# Reading a Nanobody Interface, One Mutation at a Time

The target is S-ribosylhomocysteine lyase (LuxS) from the Terrabacteria group, an enzyme best known for its part in making the bacterial signal autoinducer-2. The binder is a nanobody, a single antibody domain that reaches its target mainly through three loops, CDR1, CDR2 and CDR3. Both chains are numbered sequentially, so positions do not follow antibody numbering schemes.

Target sequence: MKKEVTVESFELDHTIVKAPYIRLISEEVGPKGDIITNFDIRLIQPNENAMDTAGLHTIEHLLAKLIRQRIDGLIDCSPFGCRTGFHMIMWGKQDSEKIAQVIKSSLEEIAEGITWEDVPGTTIESCGNYKDHSLHSAKEWAKLILSQGISTDAFERKPI

Starting nanobody: QVQLVESGGGLVQPGGSLRLSCVASGFTISGNAFNWFRQAPGKEREFVAGVGKKATVTYYADSVKGRFTVSRDDAKNTVYLQMNSLKPEDTGVYYCKREPTRTVPELWGQGTQVTVSS

Everything here is computed, not measured: a structure prediction model supplies the poses, and its scoring of the interface stands in for the effect of each mutation.

The site on the target combines helix, strand and loop. One helical stretch offers Arg68, Gln69 and Arg70, followed by a loop with Ile71, Asp72 and Gly73. Trp91 sits in a strand, the loop after it runs through Lys93 and Asp95, and a second helix presents Glu97, Lys98, Gln101, Val102 and Lys104. The surface is therefore rich in charge of both signs, with a few greasy patches between.

In the starting pose, CDR1 meets Ile71, Asp72 and Lys98. CDR2 covers Gln69 and Arg70, with binder Lys53 in a salt bridge to Asp72. In CDR3, binder Glu99 pairs with Lys98 and binder Arg102 lies against Trp91. Each round mutates the current best design, called the parent.

## Arg102Ile

In CDR3, Arg102Ile is predicted to be harmful, so the starting design remains the parent. Arg102 rests on the target's Trp91, and Ile102 does too. The mutation swaps a long, charged side chain for a shorter, greasy one, but with the same contact on both sides, the contacts do not explain the drop.

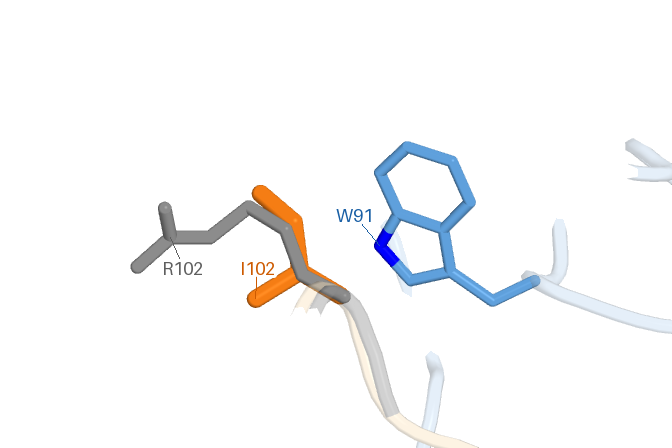
Close-up of Arg102Ile, with the old side chain in gray, the new one in orange and target residue Trp91 in blue. Only one of the repeated predictions is pictured each time, with dashes for its possible hydrogen bonds; the text follows the consensus of the predictions, so the two can differ.

## Gly52Tyr + Arg102Glu

Gly52Tyr in CDR2, joined by Arg102Glu in CDR3, makes a far poorer predicted binder, and the parent is kept. Gly52 sits at the edge of Gln69 and Arg70, while Arg102 covers Trp91. With both mutations, the model no longer places the nanobody with any confidence. A bulky tyrosine may not fit where glycine had no side chain at all, but the pair cannot be separated.

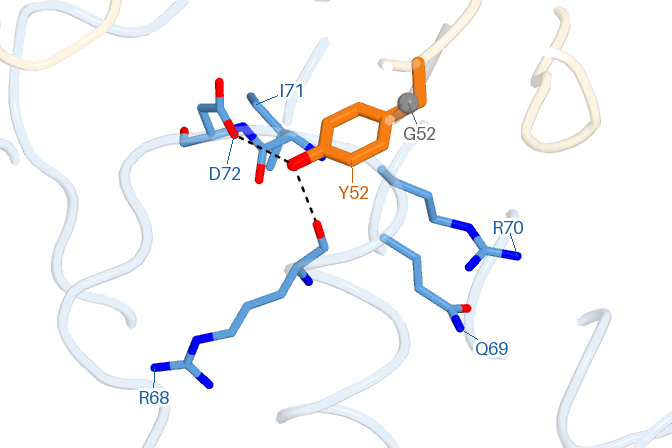
Close-up of Gly52Tyr near target residues Arg68, Gln69, Arg70, Ile71 and Asp72.

## Lys97Glu

Lys97Glu, in CDR3, is predicted to be strongly deleterious, and the parent does not change. Lys97 lies close to the target's Lys98, two positive charges side by side. Simple electrostatics would favor a glutamate here, yet the model loses its confident pose. The contacts give no reason, a reminder that fixing one charge clash on paper need not help the whole interface.

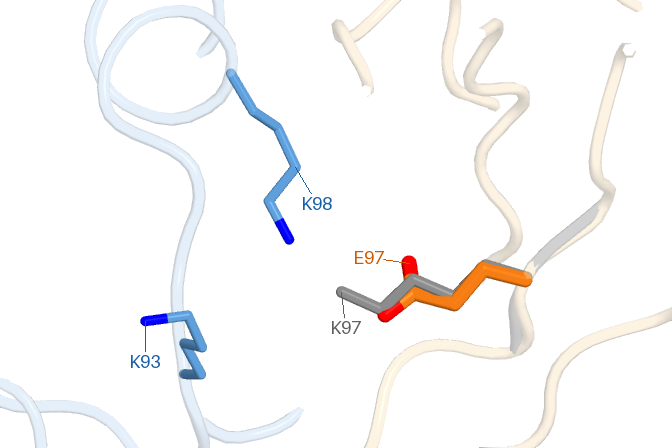
Close-up of Lys97Glu near target residues Lys93 and Lys98, with the variant laid onto the earlier design's pose.

## Asn32Gly

Asn32Gly, in CDR1, ranks higher than the parent and replaces it. Asn32 touches the target's Asp72 only at the margin, and Gly32 does the same. The asparagine side chain was probably contributing little, which would explain why its removal costs nothing; the source of the gain itself does not show in the contacts.

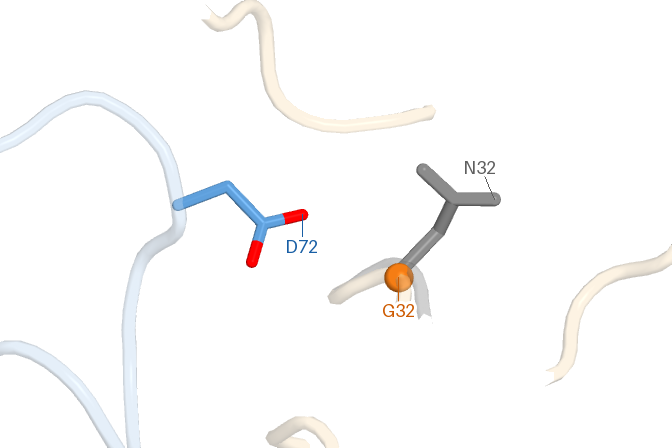
Close-up of Asn32Gly near target residue Asp72.

## Val57Leu + Pro105Glu

Val57Leu in CDR2 and Pro105Glu in CDR3 are together predicted to be beneficial, and the double mutant becomes the parent. Val57 packs against Gln69 and Arg70, and so does Leu57, whose larger greasy side chain may cover them better. Position 105 has no steady contact before or after.

Other contacts shift as well. Binder Phe47 now packs on Asp95 and hydrogen-bonds to it through its backbone, and the Lys53 side chain hydrogen-bonds to the backbone of Arg68. In exchange, binder Asp62 loses its salt bridge with Lys104, Glu99 leaves Ile71, and Lys97 is no longer crowded against Lys98. The gain belongs to the pair, as neither mutation is tested alone.

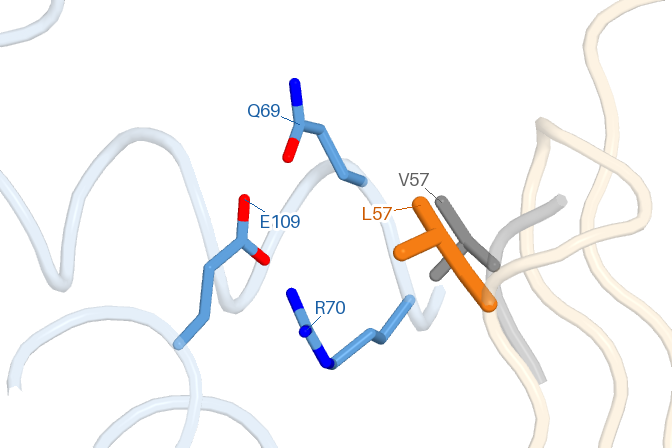
Close-up of Val57Leu near target residues Gln69, Arg70 and Glu109.

## Thr58Ser

Thr58Ser, in CDR2, is predicted to be neutral, so the parent stays. Thr58 only grazes the target's Ser105, and Ser58 does likewise. Trading one small hydroxyl side chain for another at the rim should matter little. Elsewhere, Phe47 loses its backbone hydrogen bond to Asp95 and Lys97 again sits near Lys98, with no visible cost overall.

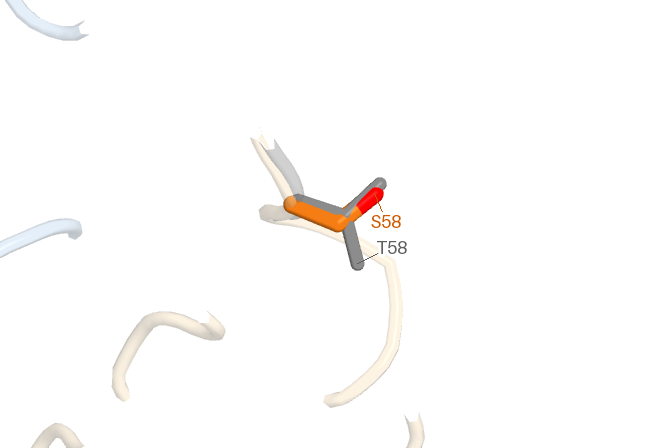
Close-up of Thr58Ser, with no target residue close enough to be drawn.

## Asn35Asp

Asn35Asp, in CDR1, is inferior to the parent by the score and is not carried forward. Asn35 packs on the target's Lys98; Asp35 keeps that packing and adds a salt bridge. Yet Phe47 gives up its backbone hydrogen bond to Asp95, and Glu99 loses its packing on Asp72 and its hydrogen bond to Gln94. Since Glu99 already pairs with Lys98, a second acid there may be largely redundant.

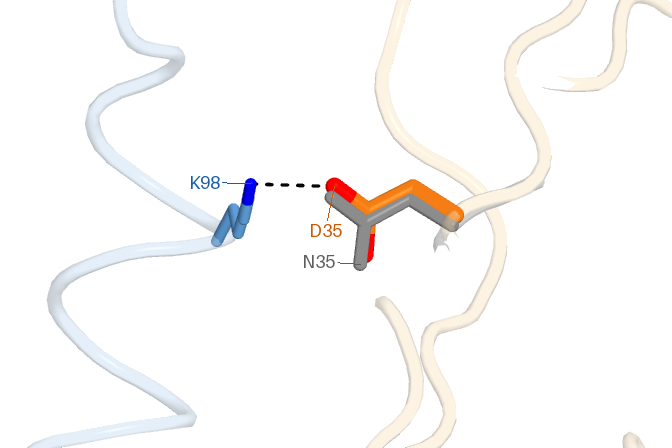
Close-up of Asn35Asp near target residue Lys98.

## Pro100Lys

Pro100Lys, in CDR3, comes out level with the parent, which is retained. Pro100 packs on Trp91. Lys100 keeps that contact, reaches Asp34 of the target and forms a salt bridge with it, while binder Thr101 settles on Asp72. The new attraction may be offset by like charges drawn together: binder Lys97 near Lys98, and binder Glu105 near Asp34.

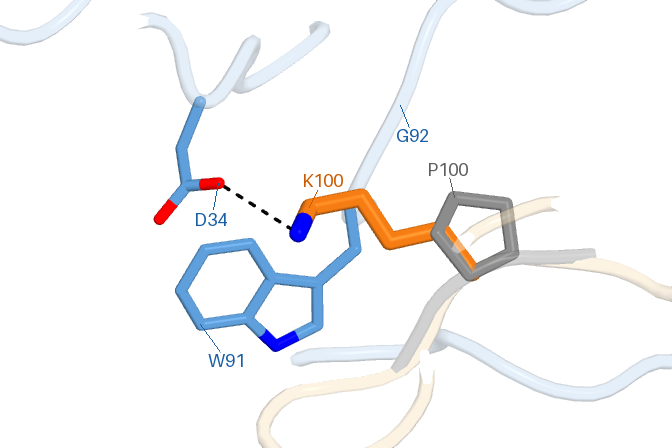
Close-up of Pro100Lys near target residues Asp34, Trp91 and Gly92.

## Tyr59Arg + Glu99Gln

Tyr59Arg in CDR2 with Glu99Gln in CDR3 ranks far lower, leaving the parent in place. Tyr59 packs on Arg70, Gln101 and Val102, and its side chain hydrogen-bonds to the backbone of Arg70. Glu99 packs on Asp72, hydrogen-bonds to Gln94 and pairs with Lys98. The double mutant has no confident pose. One mutation puts a positive charge beside Arg70 and the other removes the charge facing Lys98, so either could plausibly hurt.

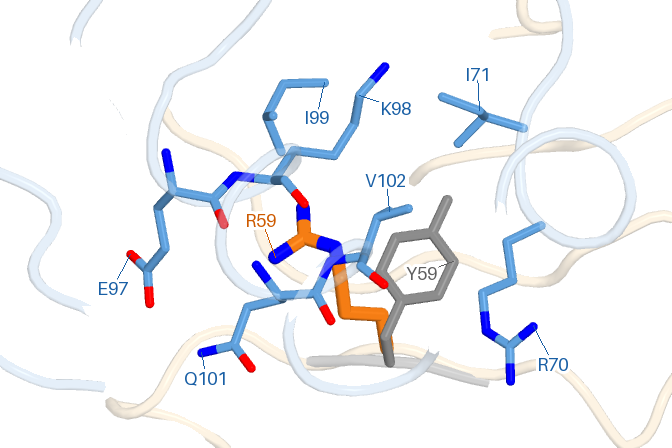
Close-up of Tyr59Arg near target residues Arg70, Ile71, Glu97, Lys98, Ile99, Gln101 and Val102, with the variant laid onto the earlier design's pose.

## Gly31Pro + Asn35Gly

Gly31Pro and Asn35Gly, both in CDR1, are together predicted to be severely harmful, and the parent holds. Gly31 sits marginally near Asp72, and Asn35 packs on Lys98. In the double mutant neither position has a steady contact, and the nanobody adopts a different pose. Glycine has no side chain to rest on Lys98, and proline is likely to stiffen the loop; which matters more is unresolved.

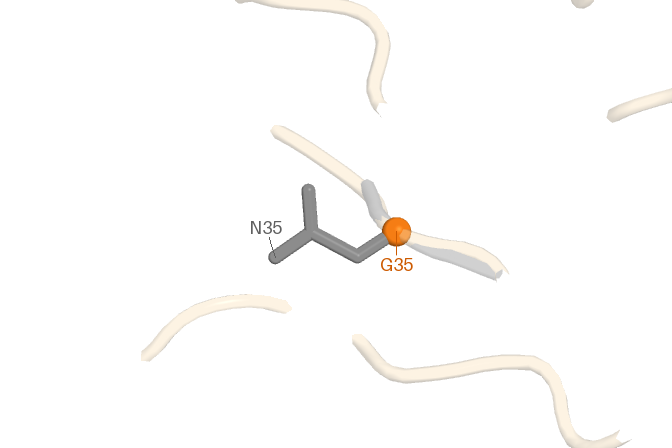
Close-up of Asn35Gly, with the old binder laid onto the new pose and no target residue close enough to be drawn.

## Val51Met + Tyr59Arg

Val51Met and Tyr59Arg, both in CDR2, make a much poorer predicted binder than the parent, which remains. Val51 only skims Arg70, whereas Tyr59 makes the packing and hydrogen bond described above. Confidence in the pose is lost again. Placing arginine beside Arg70 is a reasonable suspect, though here too it arrives with a partner.

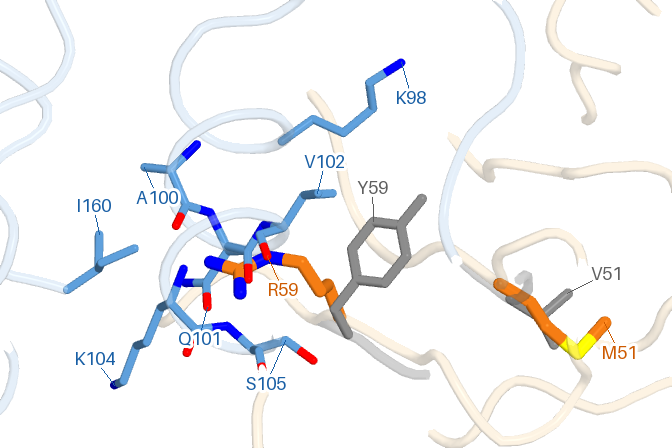
Close-up of Val51Met and Tyr59Arg near target residues Lys98, Ala100, Gln101, Val102, Lys104, Ser105 and Ile160, with the variant laid onto the earlier design's pose.

## Pro100Trp + Arg102Ile

Pro100Trp and Arg102Ile, both in CDR3, are predicted to be deleterious as a pair, and the parent is unchanged. Trp100 packs on Trp91 and Gly92 and adds a backbone-to-backbone hydrogen bond with Gly73; Thr101 also packs on Asp72. Against that, Ile102 has only a marginal hold on Trp91, Glu99 loses its hydrogen bond to Gln94, and Lys97 nears Lys98. The added aromatic surface apparently does not compensate.

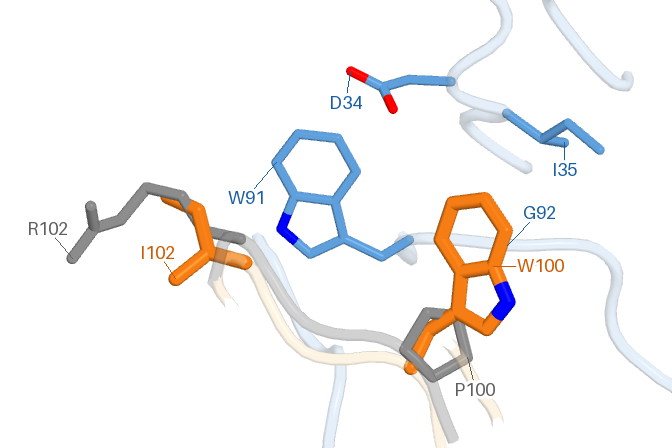
Close-up of Pro100Trp and Arg102Ile near target residues Asp34, Ile35, Trp91 and Gly92.

## Lys97Tyr + Arg102Phe

Lys97Tyr and Arg102Phe, again in CDR3, are predicted to be harmless together, without improving on the parent. Lys97 is marginal to Lys93; Tyr97 is marginal to Lys93 and Lys98. Phe102 still packs on Trp91, as one aromatic ring readily can on another. Glu99 exchanges its Asp72 packing and Gln94 hydrogen bond for packing on Ile71 and a hydrogen bond to the backbone of Asp72, and Thr101 packs on Asp72. Losses and gains seem to balance.

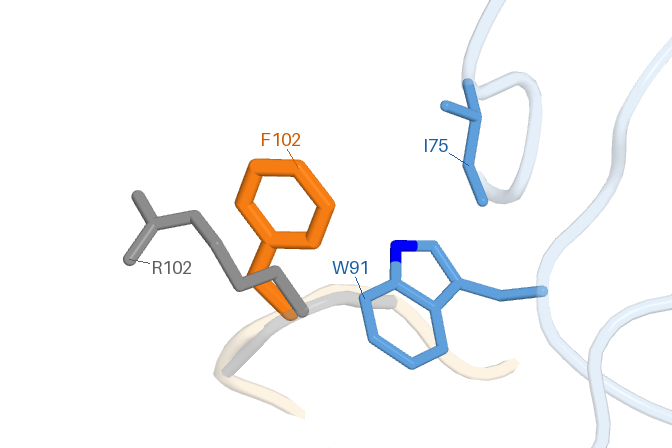
Close-up of Arg102Phe near target residues Ile75 and Trp91.

## Gly32Lys + Lys97Gln

Gly32Lys in CDR1 plus Lys97Gln in CDR3 is far inferior by the score, so the parent stands. Both positions make only marginal contacts, Gly32 with Asp72 and Lys97 with Lys93, and the double mutant has no confident pose. A lysine near Asp72 should, if anything, be attracted, so the contacts do not explain the collapse.

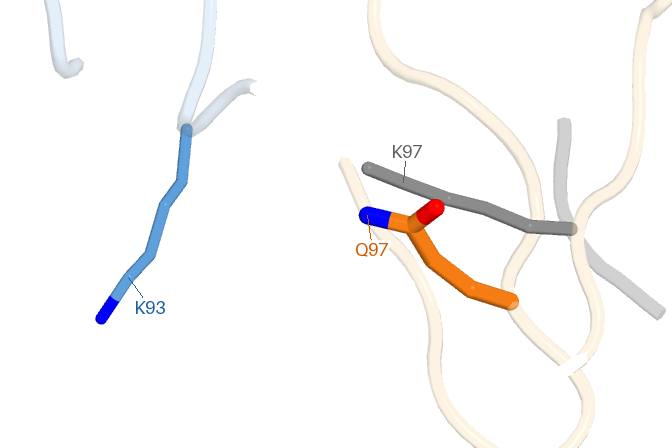
Close-up of Lys97Gln near target residue Lys93.

## Gly32Ser + Gly52Ser

Gly32Ser in CDR1 and Gly52Ser in CDR2 are together predicted to be highly damaging, and the parent is kept. Gly32 lies at the edge of Asp72, Gly52 at the edge of Gln69 and Arg70, and the model can no longer settle on a pose. Position 32 held the larger asparagine in the starting design, so a lack of room at 52 is the likelier problem, though this remains a guess.

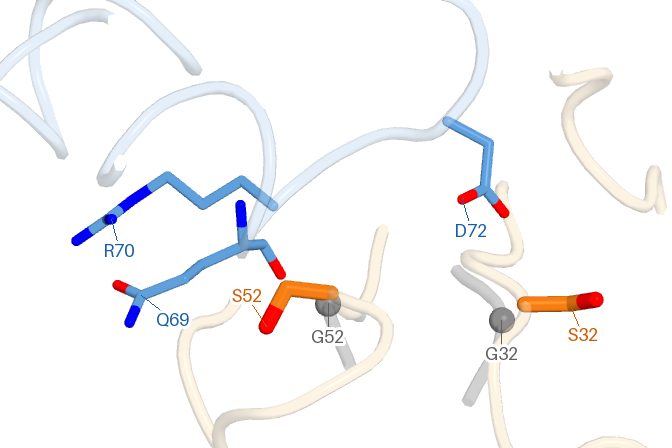
Close-up of Gly32Ser and Gly52Ser near target residues Gln69, Arg70 and Asp72, with the variant laid onto the earlier design's pose.

## Arg102Gly

Arg102Gly, in CDR3, leaves the prediction about where it was, and the parent is not replaced. Arg102 packs on Trp91, while Gly102 scarcely meets it. Losing a whole side chain at so little cost suggests that the arginine's contact adds little in this parent.

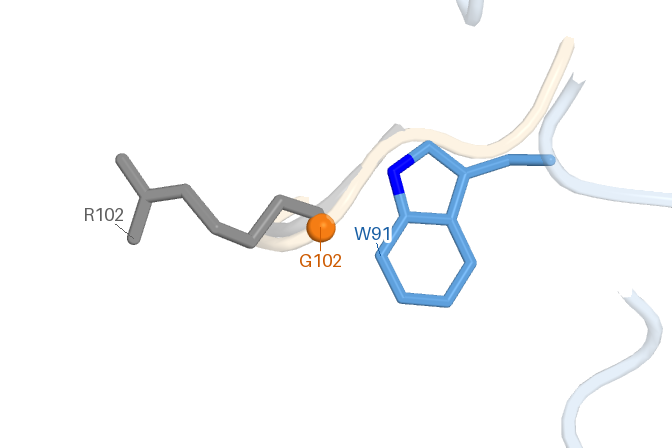
Close-up of Arg102Gly near target residue Trp91.

## The best design

The best design carries Asn32Gly, Val57Leu and Pro105Glu, and is predicted to be far better than the start.

Final nanobody: QVQLVESGGGLVQPGGSLRLSCVASGFTISGGAFNWFRQAPGKEREFVAGVGKKATLTYYADSVKGRFTVSRDDAKNTVYLQMNSLKPEDTGVYYCKREPTRTVEELWGQGTQVTVSS

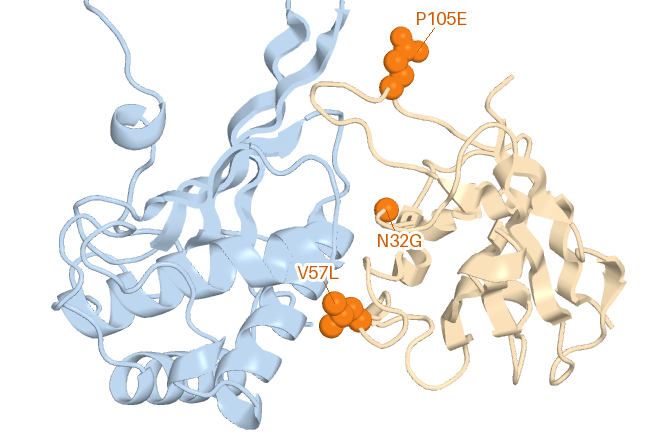
The whole final complex, with the target in pale blue, the binder in pale orange and the side chains that differ from the start as orange spheres.

## What this target wants from a binder

The predictions favor a CDR2 that lies snugly on Gln69 and Arg70. Position 57 suits a greasy side chain, with leucine in the best design, though its gain came alongside Pro105Glu. Position 59 appears to want tyrosine, which both packs and hydrogen-bonds; arginine fails in both pairs that include it. Gly52 is best left alone, since both pairs that replace it collapse.

In CDR1, glycine is favored at 32, and asparagine at 35 outranks aspartate despite the latter's extra salt bridge. In CDR3, an acid at 99 answers Lys98, though its only replacement was tested alongside Tyr59Arg. Position 97 should not be glutamate, even beside lysines. Trp91 is less demanding: at 102, glycine is tolerated, as is phenylalanine in a pair, while isoleucine ranks lower both times. At 100, lysine is no better than proline.

Binder Ala33, Phe37, Phe47, Lys53, Asp62 and Lys65 also contact the target but were never mutated, so their value is inferred from the pose alone. The broader lesson is to protect well-packed positions, and to be wary of adding a charge merely because an opposite one is near.